# Fitting a minibinder to an Hsp90 ATPase activator-like domain

A surface that mixes aromatic rings with charged and polar groups asks two things of a binder: cover the greasy patches, and give the polar groups partners to replace the water they lose. That is the problem at this site on an Activator of Hsp90 ATPase homologue 1/2-like C-terminal domain-containing protein from unclassified Chloroflexota. The structures here are computed, and their consequences for binding are estimates that no experiment has checked.

The target sequence: MAVETKVIERVITIDAPPATVFRLLTDPAQYVRWKGKLAELEPQPGGKFRVEFASTKDIAAGKYVEVIRDRRVVFTWGWEGNEMVPPGSSTVEIDLEPTGSGTRLRLVHRGLPDGAVTSHTEGWDYFLPRLVDVGAGREPREAPEAEAKR

The starting binder, a small protein with four helices: SDFLEEAFKGEGGVILFIFAVRAMREYPGVSPEEIAAKAKEIYRSSPDADDDEIFRRLFAWAEEEERRQ

In silico complex, binder last:
Amino acid sequence: MAVETKVIERVITIDAPPATVFRLLTDPAQYVRWKGKLAELEPQPGGKFRVEFASTKDIAAGKYVEVIRDRRVVFTWGWEGNEMVPPGSSTVEIDLEPTGSGTRLRLVHRGLPDGAVTSHTEGWDYFLPRLVDVGAGREPREAPEAEAKR
Amino acid sequence: SDFLEEAFKGEGGVILFIFAVRAMREYPGVSPEEIAAKAKEIYRSSPDADDDEIFRRLFAWAEEEERRQ
């Protein structure tokens, strides 16, 4: 079996049950609490995955591949209008496992070209802590500039 | 933040914003305004660069700039 060479993997613990985390991943109103401004999410195989960030030029898009309630979400990922990482060109896999009263979330993002791995790694490292915050009932952490102005 | 969102709106997008945020955390001796301006400069001057190259250039600059200030 070939080892994947363009894989991002992160494991985090969220102080919320799997059903709550699953909603943060699949309910548009919950999703935008930690990532993006507008989400169009149809969480079933073949359904739309589309997240608009602050700029209308920044639209992440793909399709759901596999959805197992409270346990697993797999969707394809890319950027509308982007030739390096077009919509559907990479895959995000998220597995949820109960751990005590919380959830262990494992994220794997595969199929990115070499030139996009750092940017998407930094992206997950920015957004996943916000998911942890929201899952725990906290406000999502802000960028350093906003914190300095408080 | 209004500053960061406005600075990168329509240019470089969320990825460039994230690079700037990471640089601000790593190099607190360089002002957020300087980092945002430099990130945009690198992005504008490197139309053929991939994201990794833009990241490396921004962080190399920020490290040197912090030493100077």

Helix 2 of the binder lies across the target's Phe53, Trp79, Tyr126 and Phe127. Helix 1 reaches the target's Glu145, while helix 4 meets its Gly115, Thr118 and Ser119. Each candidate makes one or two changes to the template, meaning the best binder so far, and is compared with it.

## Helix 2 and its neighbors

What do Glu5→Val and Val14→Ile do to the starting design? Together they are predicted to be harmless, with no real gain, so the template stays. Position 5, in helix 1, has no steady contact with the target as either residue. In helix 2, Ile14 sits against the target's Phe53, Asp58, Trp79 and Phe127 just as valine does, and keeps the backbone hydrogen bond to Asp58. This aromatic patch seems to accept either branched hydrophobic side chain.

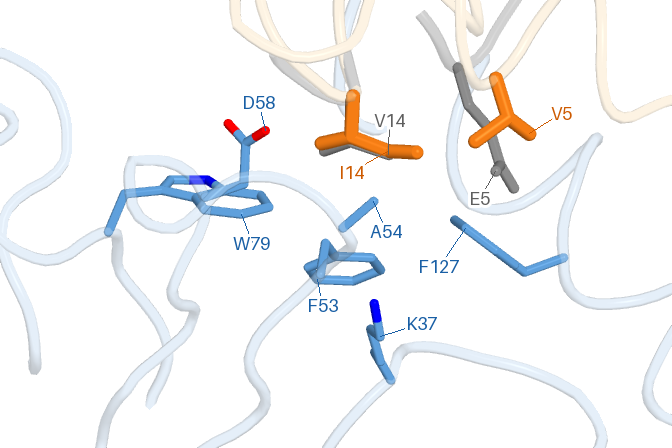
Val14→Ile and Glu5→Val, with old side chains in gray, new ones in orange and target residues, including Lys37, Phe53, Trp79 and Phe127, in blue. The close-ups each come from a single predicted structure, whose polar contacts are dashed; the text counts only contacts that most of the models share.

How does helix 2 respond to Ile18→Val and Arg22→Tyr? Predicted affinity is far lower. In the template, Ile18 nestles among the target's Glu122, Gly123, Tyr126 and Phe127, and Arg22 forms a salt bridge with Glu122. The candidate cannot be placed reliably on the target, so there are no new contacts to read. Losing the charge pair is a plausible cause, but the two changes cannot be separated here.

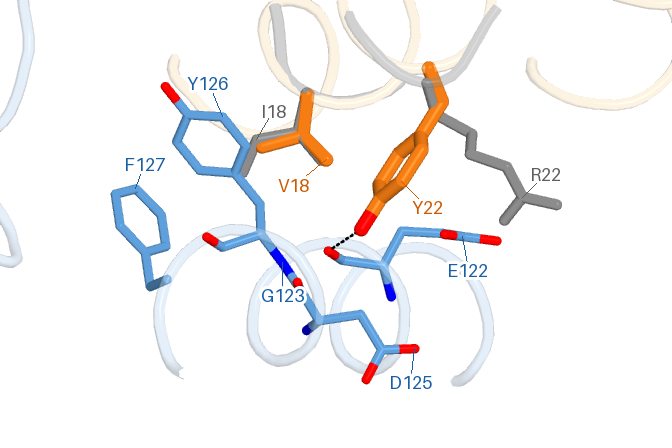
Ile18→Val and Arg22→Tyr, with the target's Glu122, Gly123, Tyr126 and Phe127.

What happens with Phe3→Leu and Phe17→Asn? This candidate is markedly inferior by the score. Phe3 in helix 1 rests on the target's Glu145, and Phe17 in helix 2 on its Tyr126; neither replacement holds a steady contact. The binder shifts, and although its Arg25 picks up the target's Ala143, Ile15 leaves Trp79 and Val21 leaves Pro144. Broad rings may supply a packing surface that these smaller side chains cannot.

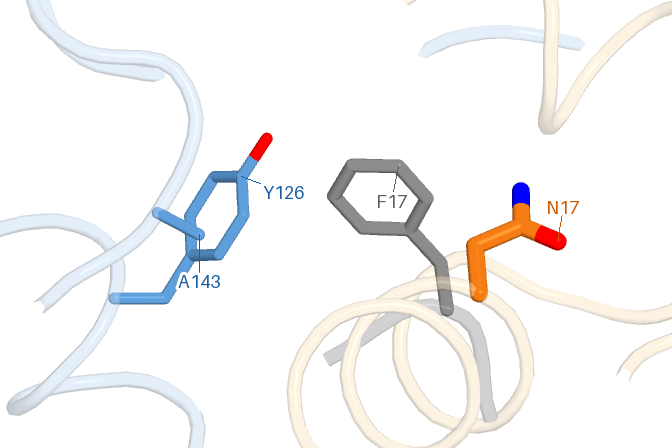
Phe17→Asn, with the target's Tyr126 and Ala143.

How do Val21→Ile and Arg22→Tyr fare together in helix 2? The pair is predicted to be very harmful. Val21 touches the target's Tyr126, Ala143 and Pro144, whereas Ile21 keeps only Tyr126. Tyr22 lies against Glu122, Tyr126 and Pro144 and hydrogen-bonds to the target backbone, but it cannot form arginine's salt bridge. Elsewhere, the binder's Phe17 loses Tyr126 and its Glu5 pairs with the target's Lys37. Arg22→Tyr has now appeared in two large setbacks, which suggests that the positive charge matters, though neither candidate isolates it.

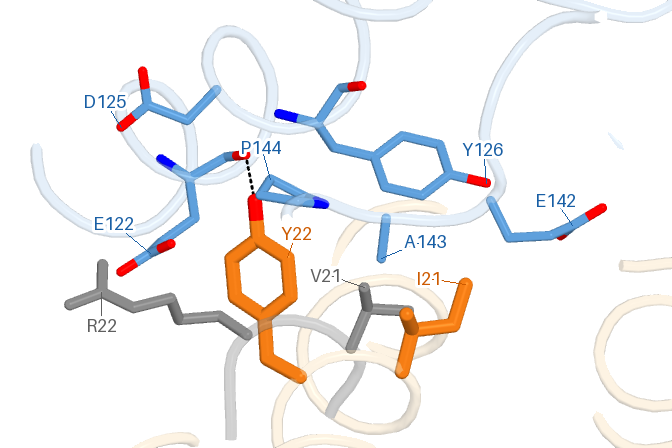
Arg22→Tyr and Val21→Ile, with the target's Glu122, Tyr126, Ala143 and Pro144.

What about Ile15→Val in helix 2 with Phe55→Tyr in helix 4? Predicted affinity is essentially level, and the template is retained. The shorter Val15 still touches the target's Ser119 but no longer reaches Trp79. Tyr55 preserves the ring's contact with Thr118 and Glu122 and adds a hydrogen bond to Glu122, while the binder's Glu5 again pairs with the target's Lys37. Small gains and losses may be cancelling.

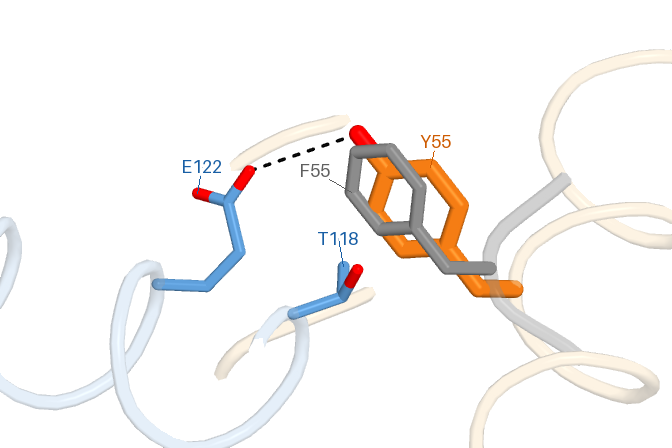
Phe55→Tyr, with the target's Thr118 and Glu122.

## Helix 1, the aromatic patch and helix 4

Does Ala7→Gln, in helix 1, make a difference? It is predicted to be helpful, and this candidate becomes the template. Neither alanine nor glutamine makes a steady contact with the target, so the contacts do not explain the gain.

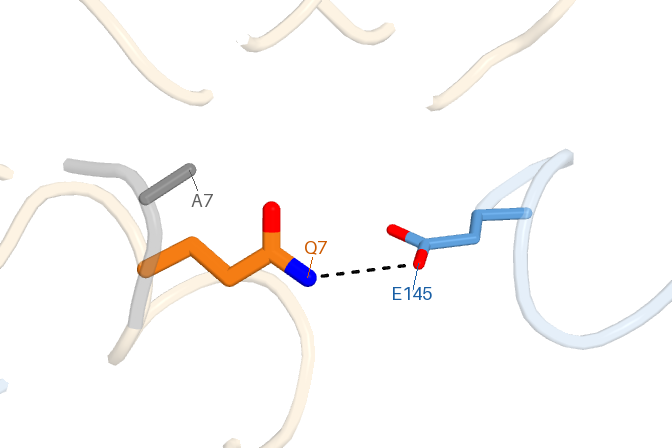
Ala7→Gln, with the target's Glu145.

What follows from Ser1→Phe and Ile18→His? The result is far inferior by the score. Ser1, at the binder's tip, has no steady target contact in the current template, while Ile18 fills the space beside the target's Gly123, Tyr126 and Phe127. No dependable bound arrangement emerges for the candidate. A polar, flat histidine probably suits that largely nonpolar space poorly, although Phe1 could contribute too.

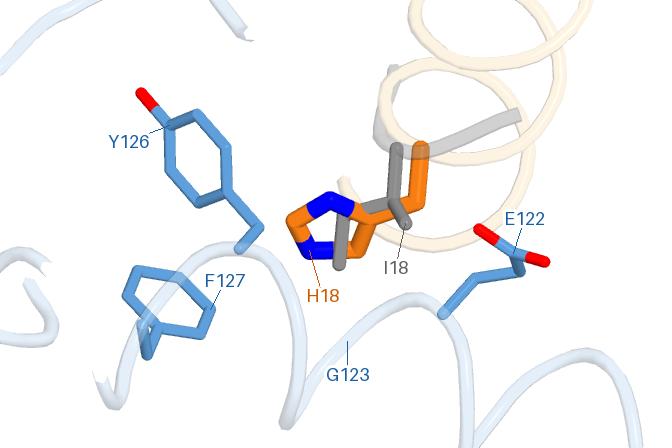
Ile18→His, with the target's Glu122, Gly123, Tyr126 and Phe127.

What is the effect of Lys9→Ala and Asp52→Ala? Predicted affinity falls steeply. Lys9, in the loop after helix 1, only grazes the target's Ala54 and Ser55, and alanine there makes no steady contact. Asp52, in helix 4, sits against the target's Gly115 and hydrogen-bonds to Thr118; Ala52 merely brushes Thr118. The binder moves, and its Leu4, Ile15 and Val21 lose the target's Glu145, Trp79 and Pro144, respectively. The aspartate's hydrogen bond may help fix the position of the whole binder.

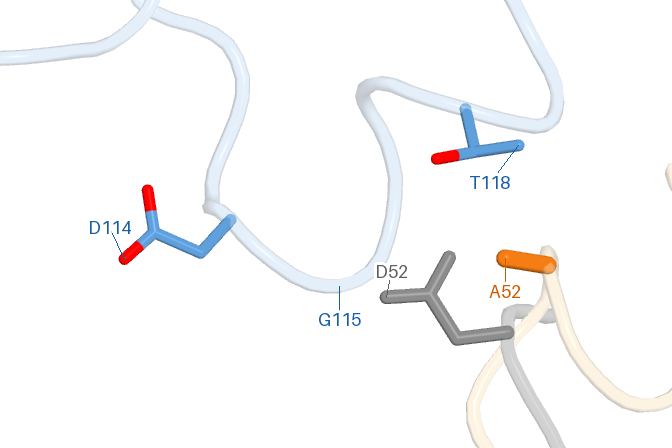
Asp52→Ala, with the target's Asp114, Gly115 and Thr118.

And Glu5→Tyr combined with Asp52→Gln? These changes are predicted to be harmful. Position 5 goes from no steady contact to lying against the target's Ala54 and hydrogen-bonding to its backbone. Gln52, however, only skims Asp114, Gly115 and Thr118, and the hydrogen bond to Thr118 is gone. Aspartate's short reach and negative charge often suit the start of a helix, which is what the target presents here, so polarity alone may not be enough.

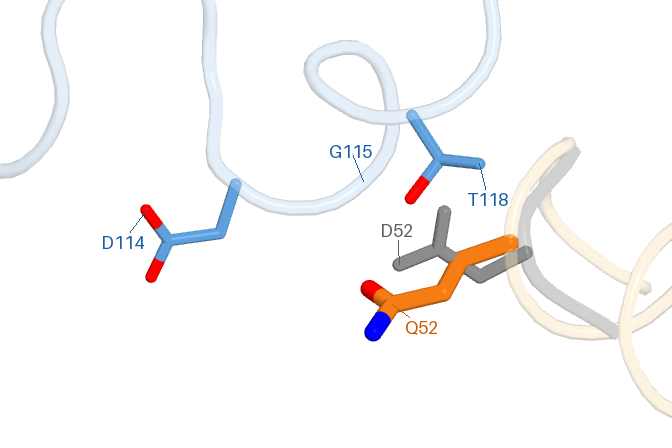
Asp52→Gln, with the target's Asp114, Gly115 and Thr118.

How does Ile15→Leu compare with the template? It is inferior by the score. Both side chains rest on the target's Trp79 and Ser119, so the contact partners offer no explanation. Shape might: isoleucine branches next to the backbone, as does the valine tolerated earlier, while leucine branches one carbon farther out.

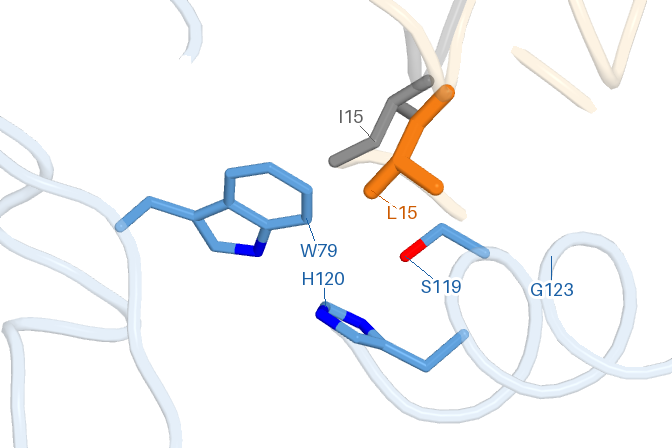
Ile15→Leu, with the target's Trp79, Ser119, His120 and Gly123.

## The far end of helix 2 and the flanks

What comes of adding two acids, Lys9→Glu and Met24→Asp? The pair is predicted to be harmless but no better, leaving the template in place. Glu9 grazes the target's Ala54, much as lysine does. Asp24 gives up methionine's contact with the target's Pro144, and the binder's Leu4 comes away from Glu145. These peripheral contacts appear to be dispensable.

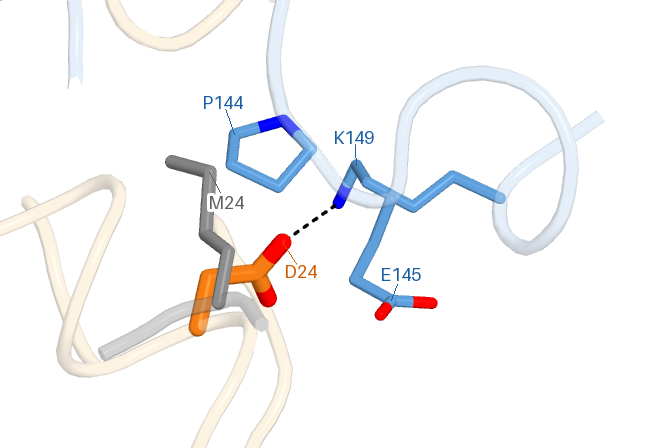
Met24→Asp, with the target's Pro144, Glu145 and Lys149.

What does Val21→Arg do on its own? Predicted affinity is much lower. Valine lies between the target's Tyr126 and Pro144; arginine keeps Tyr126, loses Pro144 and forms a salt bridge with Glu142. The binder shifts, separating its Leu4 from the target's Glu145 and its Ile18 from Gly123. With the earlier isoleucine candidate, this suggests a spot that prefers a small side chain, even when a longer one finds a charged partner.

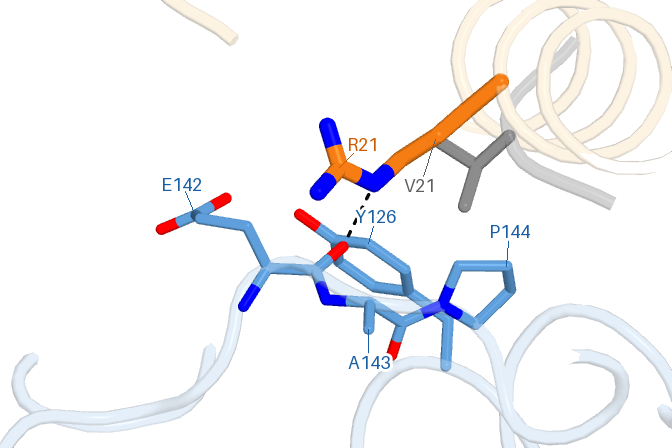
Val21→Arg, with the target's Tyr126, Glu142, Ala143 and Pro144.

Where do Arg25→Ile and Asp52→Ser leave the design? They are predicted to be strongly harmful. Ile25, in helix 2, touches the target's Pro144 as arginine does. Ser52 makes only glancing contact with Asp114, Gly115 and Thr118, without the hydrogen bond. Again the binder moves, with Leu4 leaving the target's Glu145 and Val21 leaving Pro144. Every replacement of Asp52 has come with a second change, but their shared loss of the Thr118 bond points toward the aspartate.

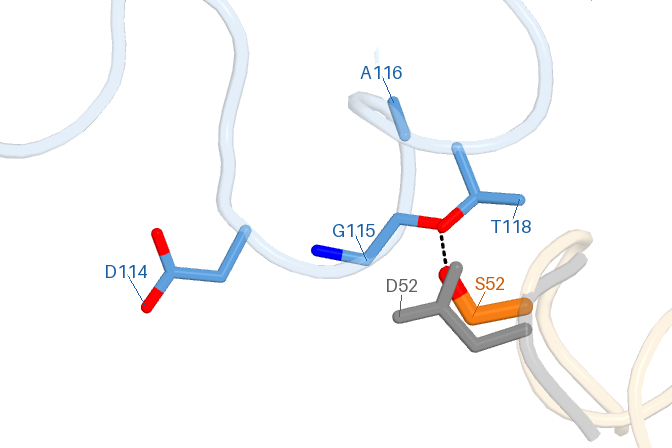
Asp52→Ser, with the target's Asp114, Gly115, Ala116 and Thr118.

## Helix 1, its loop and the central helix

How does helix 1 take Leu4→Phe and Gln7→Phe? By the score this is about a tie, and neither change is kept. Position 4 trades the target's Glu145 for Ala54, and position 7 goes from no steady contact to a light touch on Lys149. The added rings seem to find little surface worth covering.

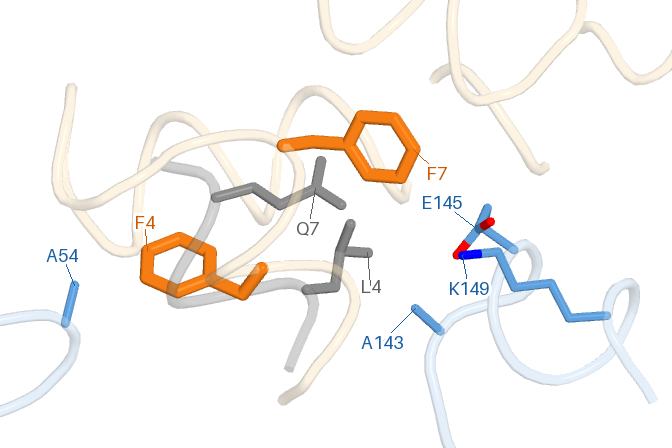
Leu4→Phe and Gln7→Phe, with the target's Ala54, Ala143, Glu145 and Lys149.

What happens when Phe3→Trp accompanies Ile18→Val? Predicted affinity is higher, and both changes enter the template. Trp3 rests on the target's Glu145, as phenylalanine does, with a broader ring. Val18 retains Glu122, Gly123 and Tyr126 but loses Phe127, while the binder's Phe19 gains contact with Glu122. A smaller residue at 18 may let the helix settle differently, though either change could be responsible. Valine is evidently acceptable here, which adds to the suspicion that Arg22→Tyr caused the earlier setback.

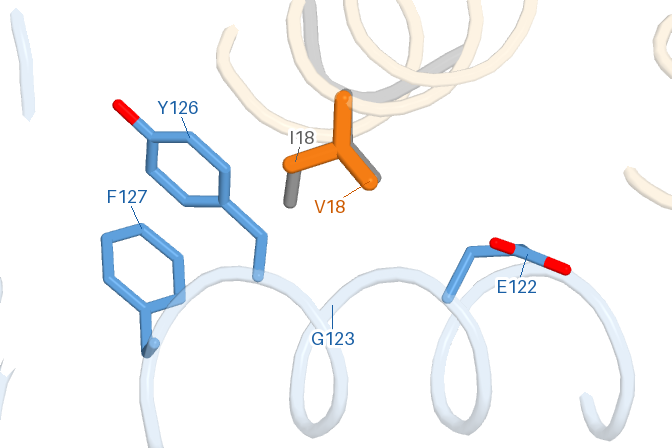
Ile18→Val, with the target's Glu122, Gly123, Tyr126 and Phe127.

What do Gly10→Glu and Glu26→Asp bring? This candidate is superior by the score and becomes the template. Gly10, in the loop before helix 2, only brushes the target's Ser55 and Lys57, whereas Glu10 forms a salt bridge with Lys57. Position 26 has no steady target contact before or after. The backbones of the binder's Ser1 and Lys9 gain hydrogen bonds to the target's Glu145 and Ser55, and Arg25 leaves Pro144. The new charge pair is the likeliest explanation, although it is not tested alone.

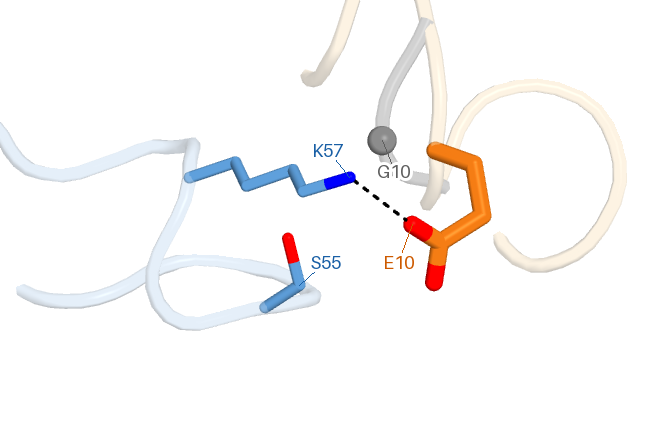
Gly10→Glu, with the target's Ser55 and Lys57.

## The whole interface

The best design carries Phe3→Trp, Ala7→Gln, Gly10→Glu, Ile18→Val and Glu26→Asp. It is far superior to the start by the score, and its interface is predicted with confidence.

Its sequence: SDWLEEQFKEEGGVILFVFAVRAMRDYPGVSPEEIAAKAKEIYRSSPDADDDEIFRRLFAWAEEEERRQ

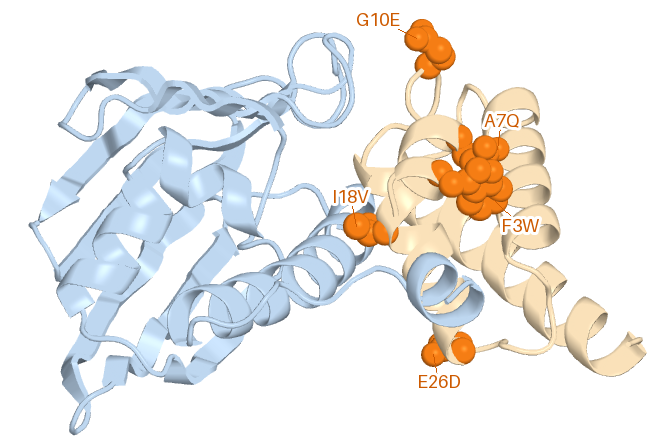
The final complex, with the target in pale blue, the binder in pale orange and the side chains that differ from the start as orange spheres.

The predictions favor compact hydrophobic side chains along the binder's helix 2: valine or isoleucine at 14 against the target's aromatic patch, at 15 near Trp79 and Ser119, and at 18 beside Gly123 and Tyr126, with valine at 21 next to Pro144. They also appear to favor aromatic rings at binder positions 3, 17 and 55, resting on the target's Glu145, Tyr126 and Thr118, respectively.

Around that core, the models favor well-placed polar partners: the binder's Arg22 for the target's Glu122, Asp52 for Thr118, and Glu10 for Lys57. Most of this evidence comes from paired changes, so individual contributions remain inferences. The clearest things to avoid, each tested alone, are leucine at 15 and arginine at 21. The predictions also argue against histidine at 18, and against giving up Arg22 or Asp52, even when the candidate gains new contacts in exchange.